Q: An isoleucine near the end of a helix offers a greasy spot on an otherwise rather polar site. What protein is it part of?

A: The target, a DUF5655 domain-containing protein from unclassified Chloroflexota. Every structure and binding effect here is a computed prediction rather than a measurement.

Q: The target sequence is: MEQLDPVILRITKSQIAFYHRRAFAWAWIPSRYLPRATAPLVLSLSLHRRDPSTRWKEIVEPAAGHFMHHLELFSVDQLDVQLLGWLQEAFILAG

The starting binder, a nanobody numbered sequentially along its chain, is: EVQLVESGGGLVQAGGSLRLSCVASGITIKNHTMAWYRQPPGNERDWVATIVGDRALYADSVKGRFTVSRDNAKNTLYLQMNSLEPEDTATYYCWDQDNAIWGQGTLVTVSS

Predicted complex (target, then binder):
């Protein structure tokens, strides 16, 4: 029986990183770095699996067994049960 | 066909216990992120618990009273609910994060 441990934010020039012992999610502004980006914000999160949802803009495997998922965020309506579950999964996997 | 079917709901007096089951068919839930949600009468669906592998997260309102677990051999997710209170009255839903599907719900009524 545990509340979520505190999430620690680390702000850099390029992104906000979310930590639970290690970074598990990142928020960044794509228009500053990608010439044709239209989304105001991208949420990136690390899972140990490739999630099959069509909502992901892109999934890359920068290290074996670690899959970085990128989600474009245009409105608060996208903050739903499915996104909460992905964040919870990433949070647990980081700790 | 992929389905989640909850059962084990019913009427129980305050202080009592119930165990809910969520049997999955058409998929294997062994490595899935699974969750329980509940919808009190006239209210929105609220998060209760999530299990990832063998680790779990709980809403503050149920910590110490509820336990989520799974039995991979039976392809079943459980919610053990102890020390039930009237505010625990709700329809309880199983959620498979990996497939983005809901079960049909099972009603739990806790009387004072």
């Amino acid at each position: 029986m545990e509340q979520l441990d505190p999430v620690i934010l680390r702000i850099t020039k390029s992104q906000i990183a979310f930590y639970h012992r290690r970074a598990f999610a990142w928020a960044w502004i794509p228009s500053r770095y990608l010439p044709r980006a239209t989304a105001p914000l991208v949420l990136s999160l690390s899972l140990h699996r490739r999630d099959p949802s069509t909502r992901w803009k892109e999934i890359v495997e920068p290290a074996a067994g670690h899959f970085m998922h990128h989600l474009e965020l245009f409105s608060v309506d996208q903050l739903d049960v499915q996104l909460l579950g992905w964040l919870q999964e990433a949070f647990i996997l980081a700790g | 066909e992929v389905q989640l079917v909850e059962s084990g709901g019913g009427l129980v007096q305050a202080g009592g216990s119930l165990r809910l089951s969520c049997v999955a068919s058409g998929i294997t839930i062994k490595n899935h992120t699974m969750a329980w949600y509940r919808q009190p009468p006239g209210n929105e669906r609220d998060w209760v618990a999530t299990i990832v592998g063998d680790r779990a997260l709980y809403a503050d309102s149920v910590k110490g009273r509820f336990t989520v677990s799974r039995d991979n051999a039976k392809n079943t997710l459980y919610l053990q609910m102890n020390s039930l209170e009237p505010e625990d009255t709700a329809t309880y839903y199983c959620w498979d994060q990996d497939n983005a599907i809901w079960g049909q719900g099972t009603l739990v009524t806790v009387s004072s």

How do they meet?

A: Mainly along the target's helix from Val81 to Ile92. The binder's CDR3 and framework cover the Val81 end, CDR1 touches Glu89, and CDR2 covers Gln88 and Ile92. This design is the initial baseline, meaning the best so far, and each variant mutates the baseline of the moment.

Q: Would swapping the baseline for T50N+Y58D+W95M+A100M improve our predicted hit?

A: No, it's a large predicted setback, with no reliable pose. In the baseline, CDR2's Thr50 hydrogen-bonds to the target's Gln88, and CDR3's Trp95 rests against the target's Val81 and Gln82. The binder's Tyr58 and Ala100 make little contact. Disturbing the first two is a plausible cause, though none is isolated.

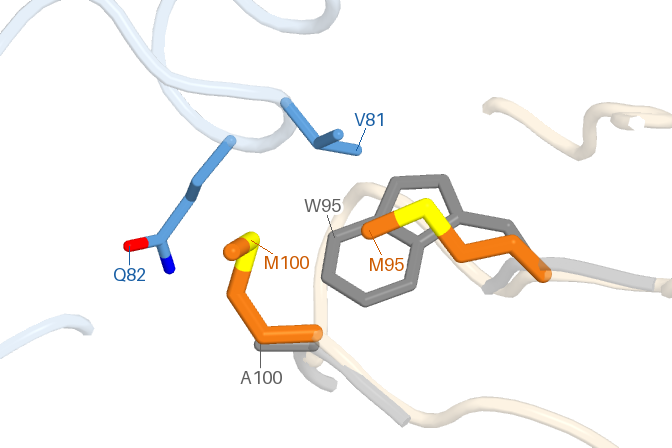
W95M and A100M overlaid on the baseline pose near Val81 and Gln82, with old side chains gray, new ones orange and target residues blue. Here and below, any dashes link polar atoms that lie close in one sampled model; the text follows the consensus of the predictions, so the two can differ.

Q: If D98N goes into the binder, is the modelled complex more or less stable?

A: More stable, as modelled. Asp98 in CDR3 forms a salt bridge with the target's Arg49 but also sits near its negative Glu89. Neutral Asn98 only brushes them, so relieving the repulsion probably outweighs losing the bridge. D98N joins the baseline.

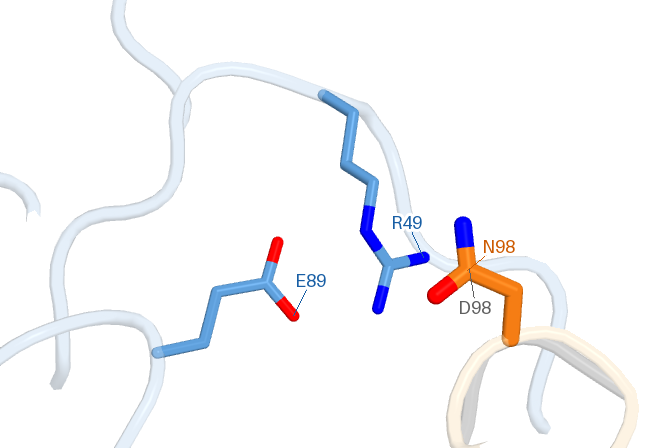
D98N beside the target's Arg49 and Glu89.

Q: Tighter or looser predicted binding after K30S?

A: Neither, really, in the prediction. This CDR1 position has no lasting target contact as lysine or serine, which would explain the indifference. Lys30 stays.

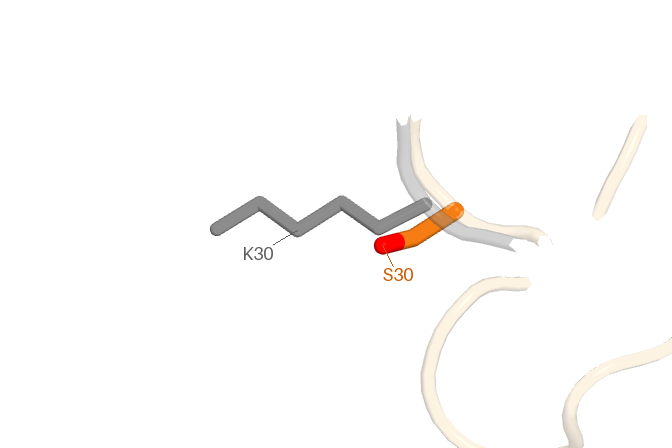
K30S, with no target residue near enough to draw.

Q: Would the Q97N variant improve the predicted hit?

A: Yes, a predicted improvement. CDR3's Asn97 keeps the glutamine's hydrogen bond to the target's Gln82 backbone and its packing against Gln82 and Gly85, but no longer reaches Trp86. The binder's Thr33 and Trp47 also lose some packing, so the contacts don't explain the gain. Perhaps a shorter amide sits more comfortably against the helix. Q97N is carried forward.

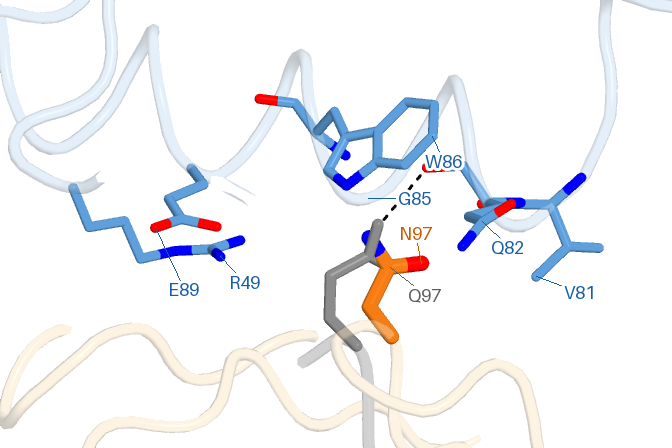
Q97N near the target's Gln82, Gly85 and Trp86.

Q: With N97H, is the modelled complex more or less stable?

A: Less stable in the model. Histidine packs against the target's Trp86 and hydrogen-bonds to it, but gives up the bond to Gln82's backbone. The binder's Thr33 loses its hydrogen bond to the target's Glu89, and Trp95 loses touch with Gln82. The ring seems to buy new contacts at the expense of better ones. Asn97 stays.

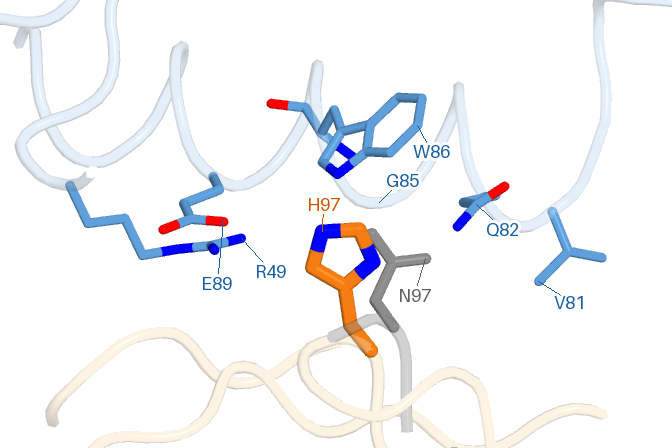
N97H near the target's Gln82, Gly85 and Trp86.

Q: Tighter or looser predicted binding after V52I+L57Q+N97H+A100G?

A: Much looser, by prediction, and no dependable pose emerges. CDR2's Val52 and Leu57 both lie against the target's Ile92 in the baseline, and here one grows while the other turns polar. N97H is already unfavorable alone, but the blame can't be divided. The baseline stands.

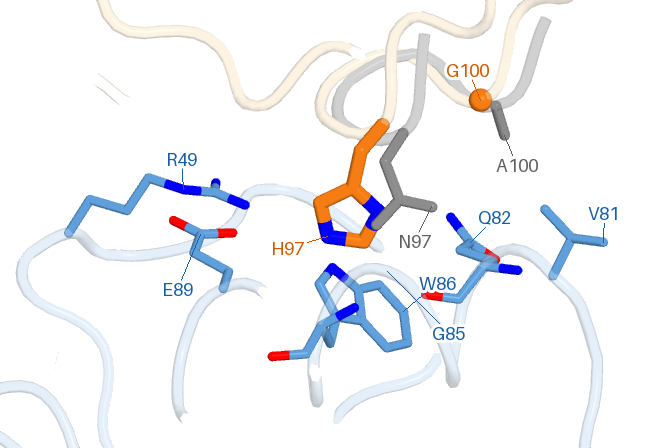
N97H and A100G, with the target's Val81, Gln82, Gly85 and Trp86.

Q: Would swapping in R55L+A56V+L57K+A100S improve the predicted hit?

A: Yes, it's predicted to be an improvement. In CDR2, Leu55 keeps the arginine's packing against the target's Ile92, though not its backbone hydrogen bond, and Val56 makes no stable contact. Lys57 leaves the target's Gln88 but still lies along Phe91 and Ile92, and now reaches the N-terminal loop, touching Gln3 and Leu4 and hydrogen-bonding to the backbones of Glu2 and Asp5. A long chain with a positive tip plausibly suits a greasy patch beside an acidic loop.

In CDR3, Ser100 gains a hydrogen bond to the target's Gln82, which alanine only grazes. The binder's Tyr37 also picks up one to the target's Gln3. The credit belongs to the set, and all four mutations enter the baseline.

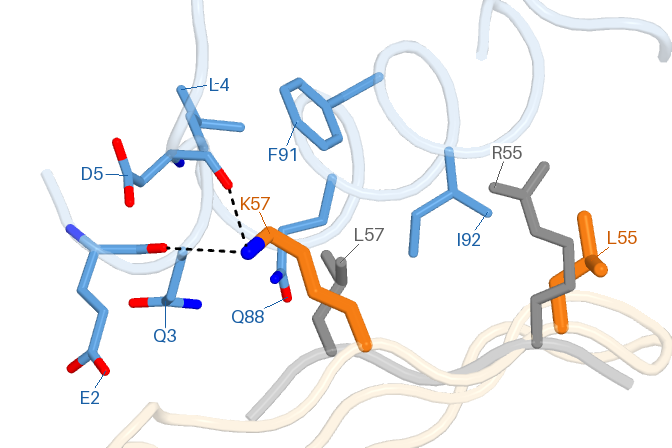
L57K and R55L, with the target's Glu2 through Asp5, Phe91 and Ile92.

Q: If V52I goes in alone, is the modelled complex more or less stable?

A: Less stable, as computed. The binder's Val52 fits against the target's Glu89, Ile92 and Leu93. Isoleucine loses Leu93, while the binder's Lys57 comes off Ile92 and Thr33 stops packing against Glu89. The extra carbon apparently crowds a snug spot. Val52 stays.

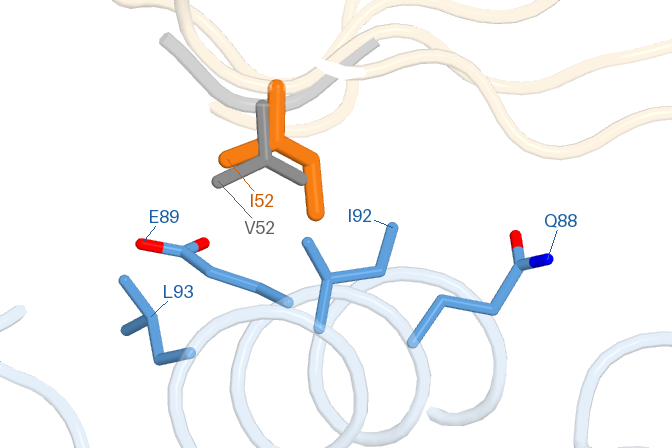
V52I among the target's Glu89, Ile92 and Leu93.

Q: Tighter or looser predicted binding after W95V?

A: Far looser in the prediction. The binder's broad Trp95 ring covers the target's Val81 and Gln82, and valine holds neither. The pose shifts: the binder's Asn97 finds new hydrogen bonds, but Tyr37 and Thr50 lose theirs to the target's Gln3 and Gln88. The ring likely seats the whole interface, and it stays.

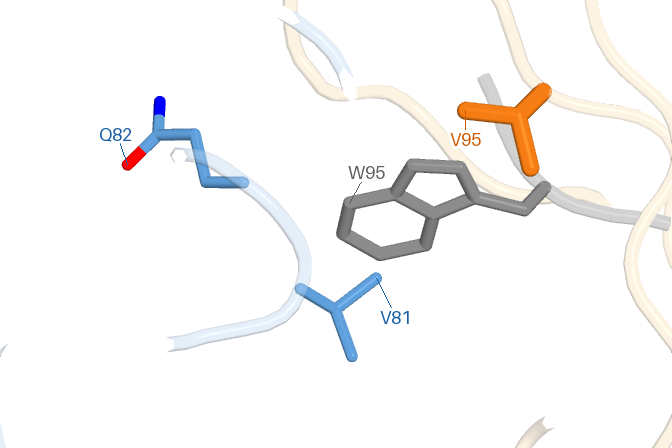
W95V beside the target's Val81 and Gln82.

Q: Would the N98V variant improve our predicted hit?

A: No, it's predicted to be a lateral change. The binder's Asn98 hardly meets the target, while valine rests against the target's Pro52. The binder's Asn97 gains a backbone hydrogen bond to Gln82, but Lys57 loses the target's Leu4. Two unlike neutral residues fare alike, supporting the idea that aspartate's charge is the problem here. Asn98 stays.

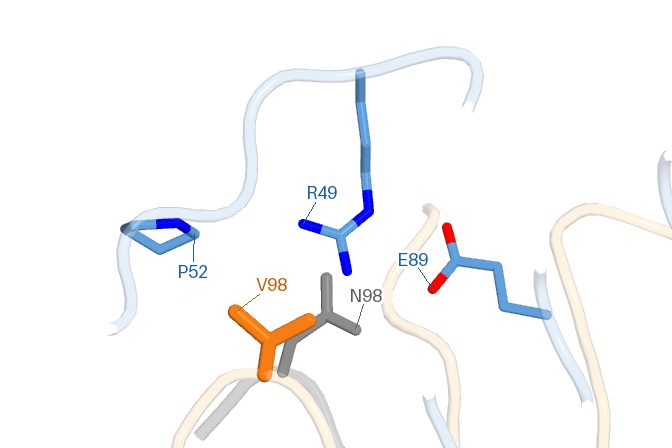
N98V near the target's Arg49, Pro52 and Glu89.

Q: If N97Q goes in now, is the modelled complex more or less stable?

A: Much less stable, as modelled. Glutamine keeps the hydrogen bond to the target's Gln82 backbone, but trades packing against Gln82 for Trp86. Across the interface, the binder's Lys57 loses the target's Gln3 and Leu4. The longer side chain may tilt the binder, which could cost more now that Lys57 reaches that loop. Asn97 remains.

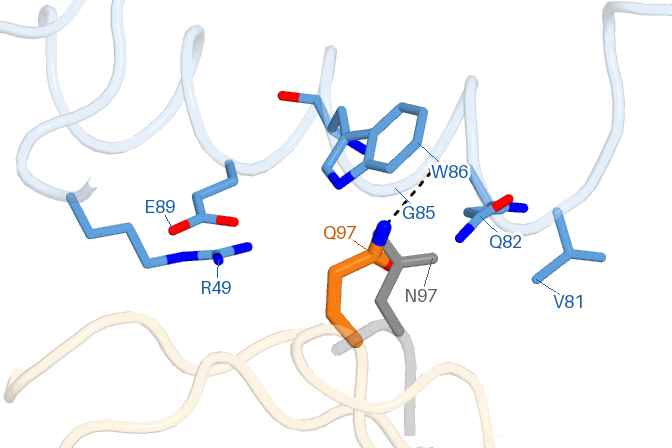
N97Q near the target's Gln82, Gly85 and Trp86.

Q: Tighter or looser predicted binding after T50S+A59R+W95R+S100F?

A: Predicted to be far looser, with no trustworthy pose. The binder loses Trp95's ring over the target's Val81 and Ser100's hydroxyl at Gln82. Thr50, on the target's Gln88, shrinks, and Ala59, grazing its Glu2, grows. Given W95V, the tryptophan is a reasonable suspect, but not a proven one. Nothing is kept.

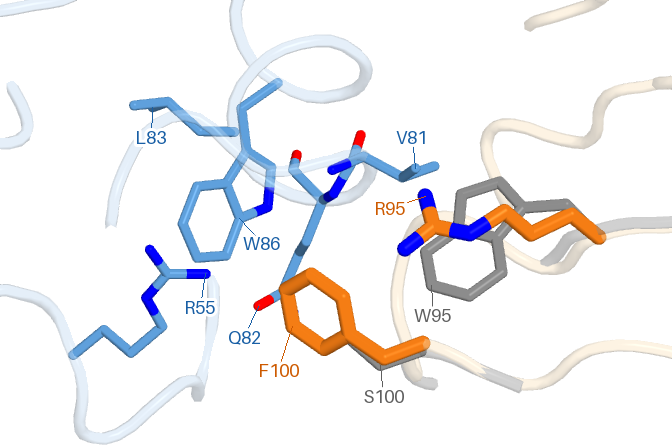
S100F and W95R overlaid on the baseline pose, near the target's Val81, Gln82 and Trp86.

Q: Would swapping the baseline for V52F+L55F+A59G+N98F improve the predicted hit?

A: No, a major predicted setback, and the pose is uncertain. Two aromatic rings replace the binder's Val52 and Leu55 at the target's Ile92, where even V52I is unfavorable. Crowding is a fair guess, although the lightly contacting positions 59 and 98 change too. The baseline is unchanged.

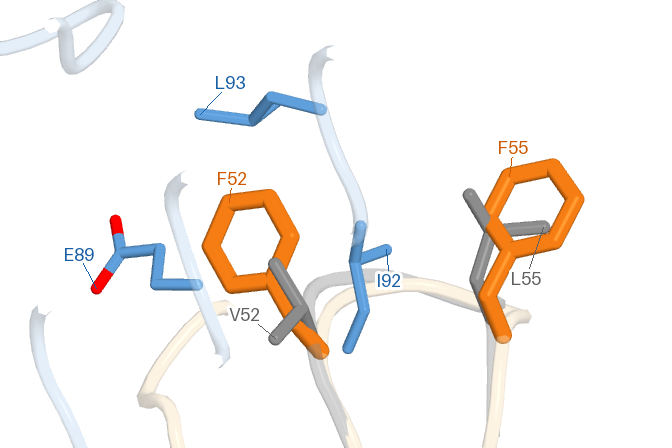
V52F and L55F near the target's Glu89, Ile92 and Leu93.

Q: With V52M+K57D+N97Y+S100T, is the modelled complex more or less stable?

A: Far less stable in the model, which settles on no clear pose. Aspartate lacks the reach of the binder's Lys57 and brings negative charge toward the target's acidic loop. Binder positions 52 and 97 also grow, and Ser100 gains a methyl beside the target's Gln82. Any of these could contribute, and none is kept.

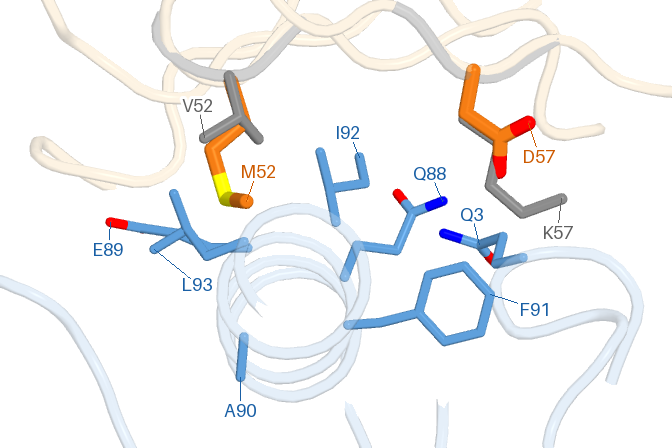
K57D and V52M overlaid on the baseline pose, with the target's Gln3, Phe91, Ile92 and Leu93.

Q: Tighter or looser predicted binding after T33R+T50S+K57I+N98F?

A: Much looser, as predicted, without a convincing pose. Arginine might seem a good partner for the target's Glu89, but CDR1's small Thr33 already hydrogen-bonds there, and room may be short. Isoleucine also can't make the side-chain hydrogen bonds of the binder's Lys57. With positions 50 and 98 changing as well, the cause is unresolved. The baseline holds.

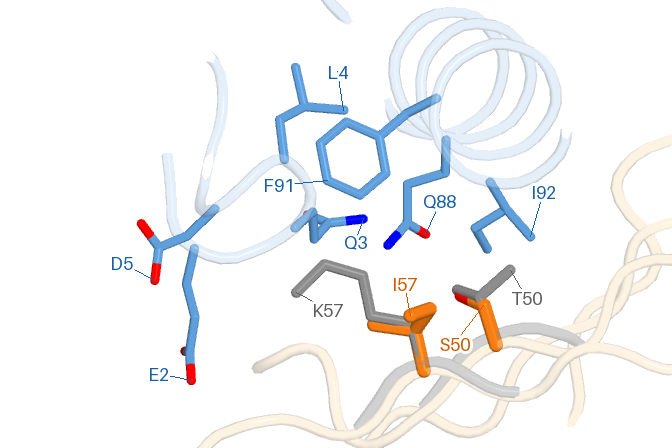
K57I and T50S overlaid on the baseline pose, with the target's Glu2 through Asp5, Gln88 and Ile92.

Q: Would the T50V+V52K+W95V+N98D variant improve the predicted hit?

A: No, it's a large predicted setback, with no reliable pose. The binder loses the Thr50 hydroxyl that bonds to the target's Gln88, gains a charge beside the target's Ile92 and Leu93, and restores the aspartate near Glu89. W95V is very costly alone, so the others can't be judged separately. None is carried forward.

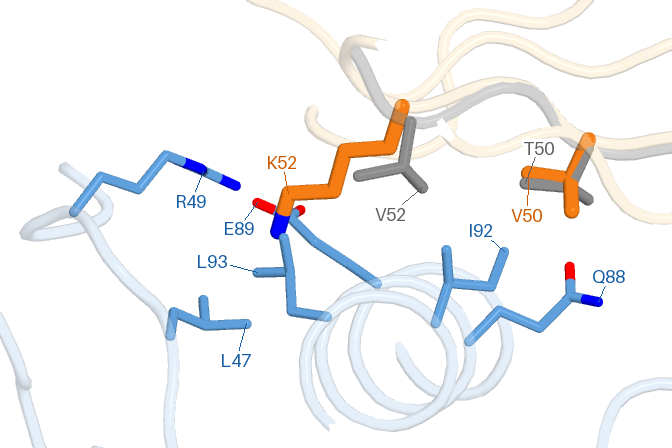
V52K and T50V overlaid on the baseline pose, with the target's Gln88, Glu89, Ile92 and Leu93.

Q: Which design comes out best overall?

A: The one carrying R55L+A56V+L57K+Q97N+D98N+A100S. It is predicted to bind far better than the start, with a confidently modelled interface.

Its sequence is: EVQLVESGGGLVQAGGSLRLSCVASGITIKNHTMAWYRQPPGNERDWVATIVGDLVKYADSVKGRFTVSRDNAKNTLYLQMNSLEPEDTATYYCWDNNNSIWGQGTLVTVSS

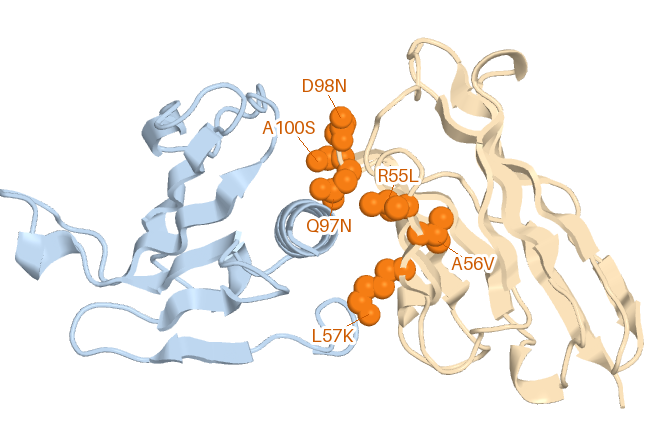
The whole final complex, target pale blue and binder pale orange, with side chains that differ from the start as orange spheres.

Q: So what does this target want from a binder?

A: The predictions favor a broad aromatic ring at binder position 95, over the target's Val81 and Gln82, a short amide at 97 against the helix, and a compact valine at 52 beside the target's Ile92 and Leu93. Binder position 98 does better neutral than acidic, while 30 tolerates a swap.

As a group, they favor the binder's Leu55 on the target's Ile92, Lys57 reaching the acidic loop and Ser100 bonding to Gln82, along with Val56. The binder's Thr33 and Thr50 supply hydrogen bonds to the target's Glu89 and Gln88, and its framework Tyr37, Trp47 and Trp102 add contact, though none is changed alone.

They disfavor shrinking the binder's Trp95, enlarging its residues 52 or 97, and placing negative charge near the target's Glu89.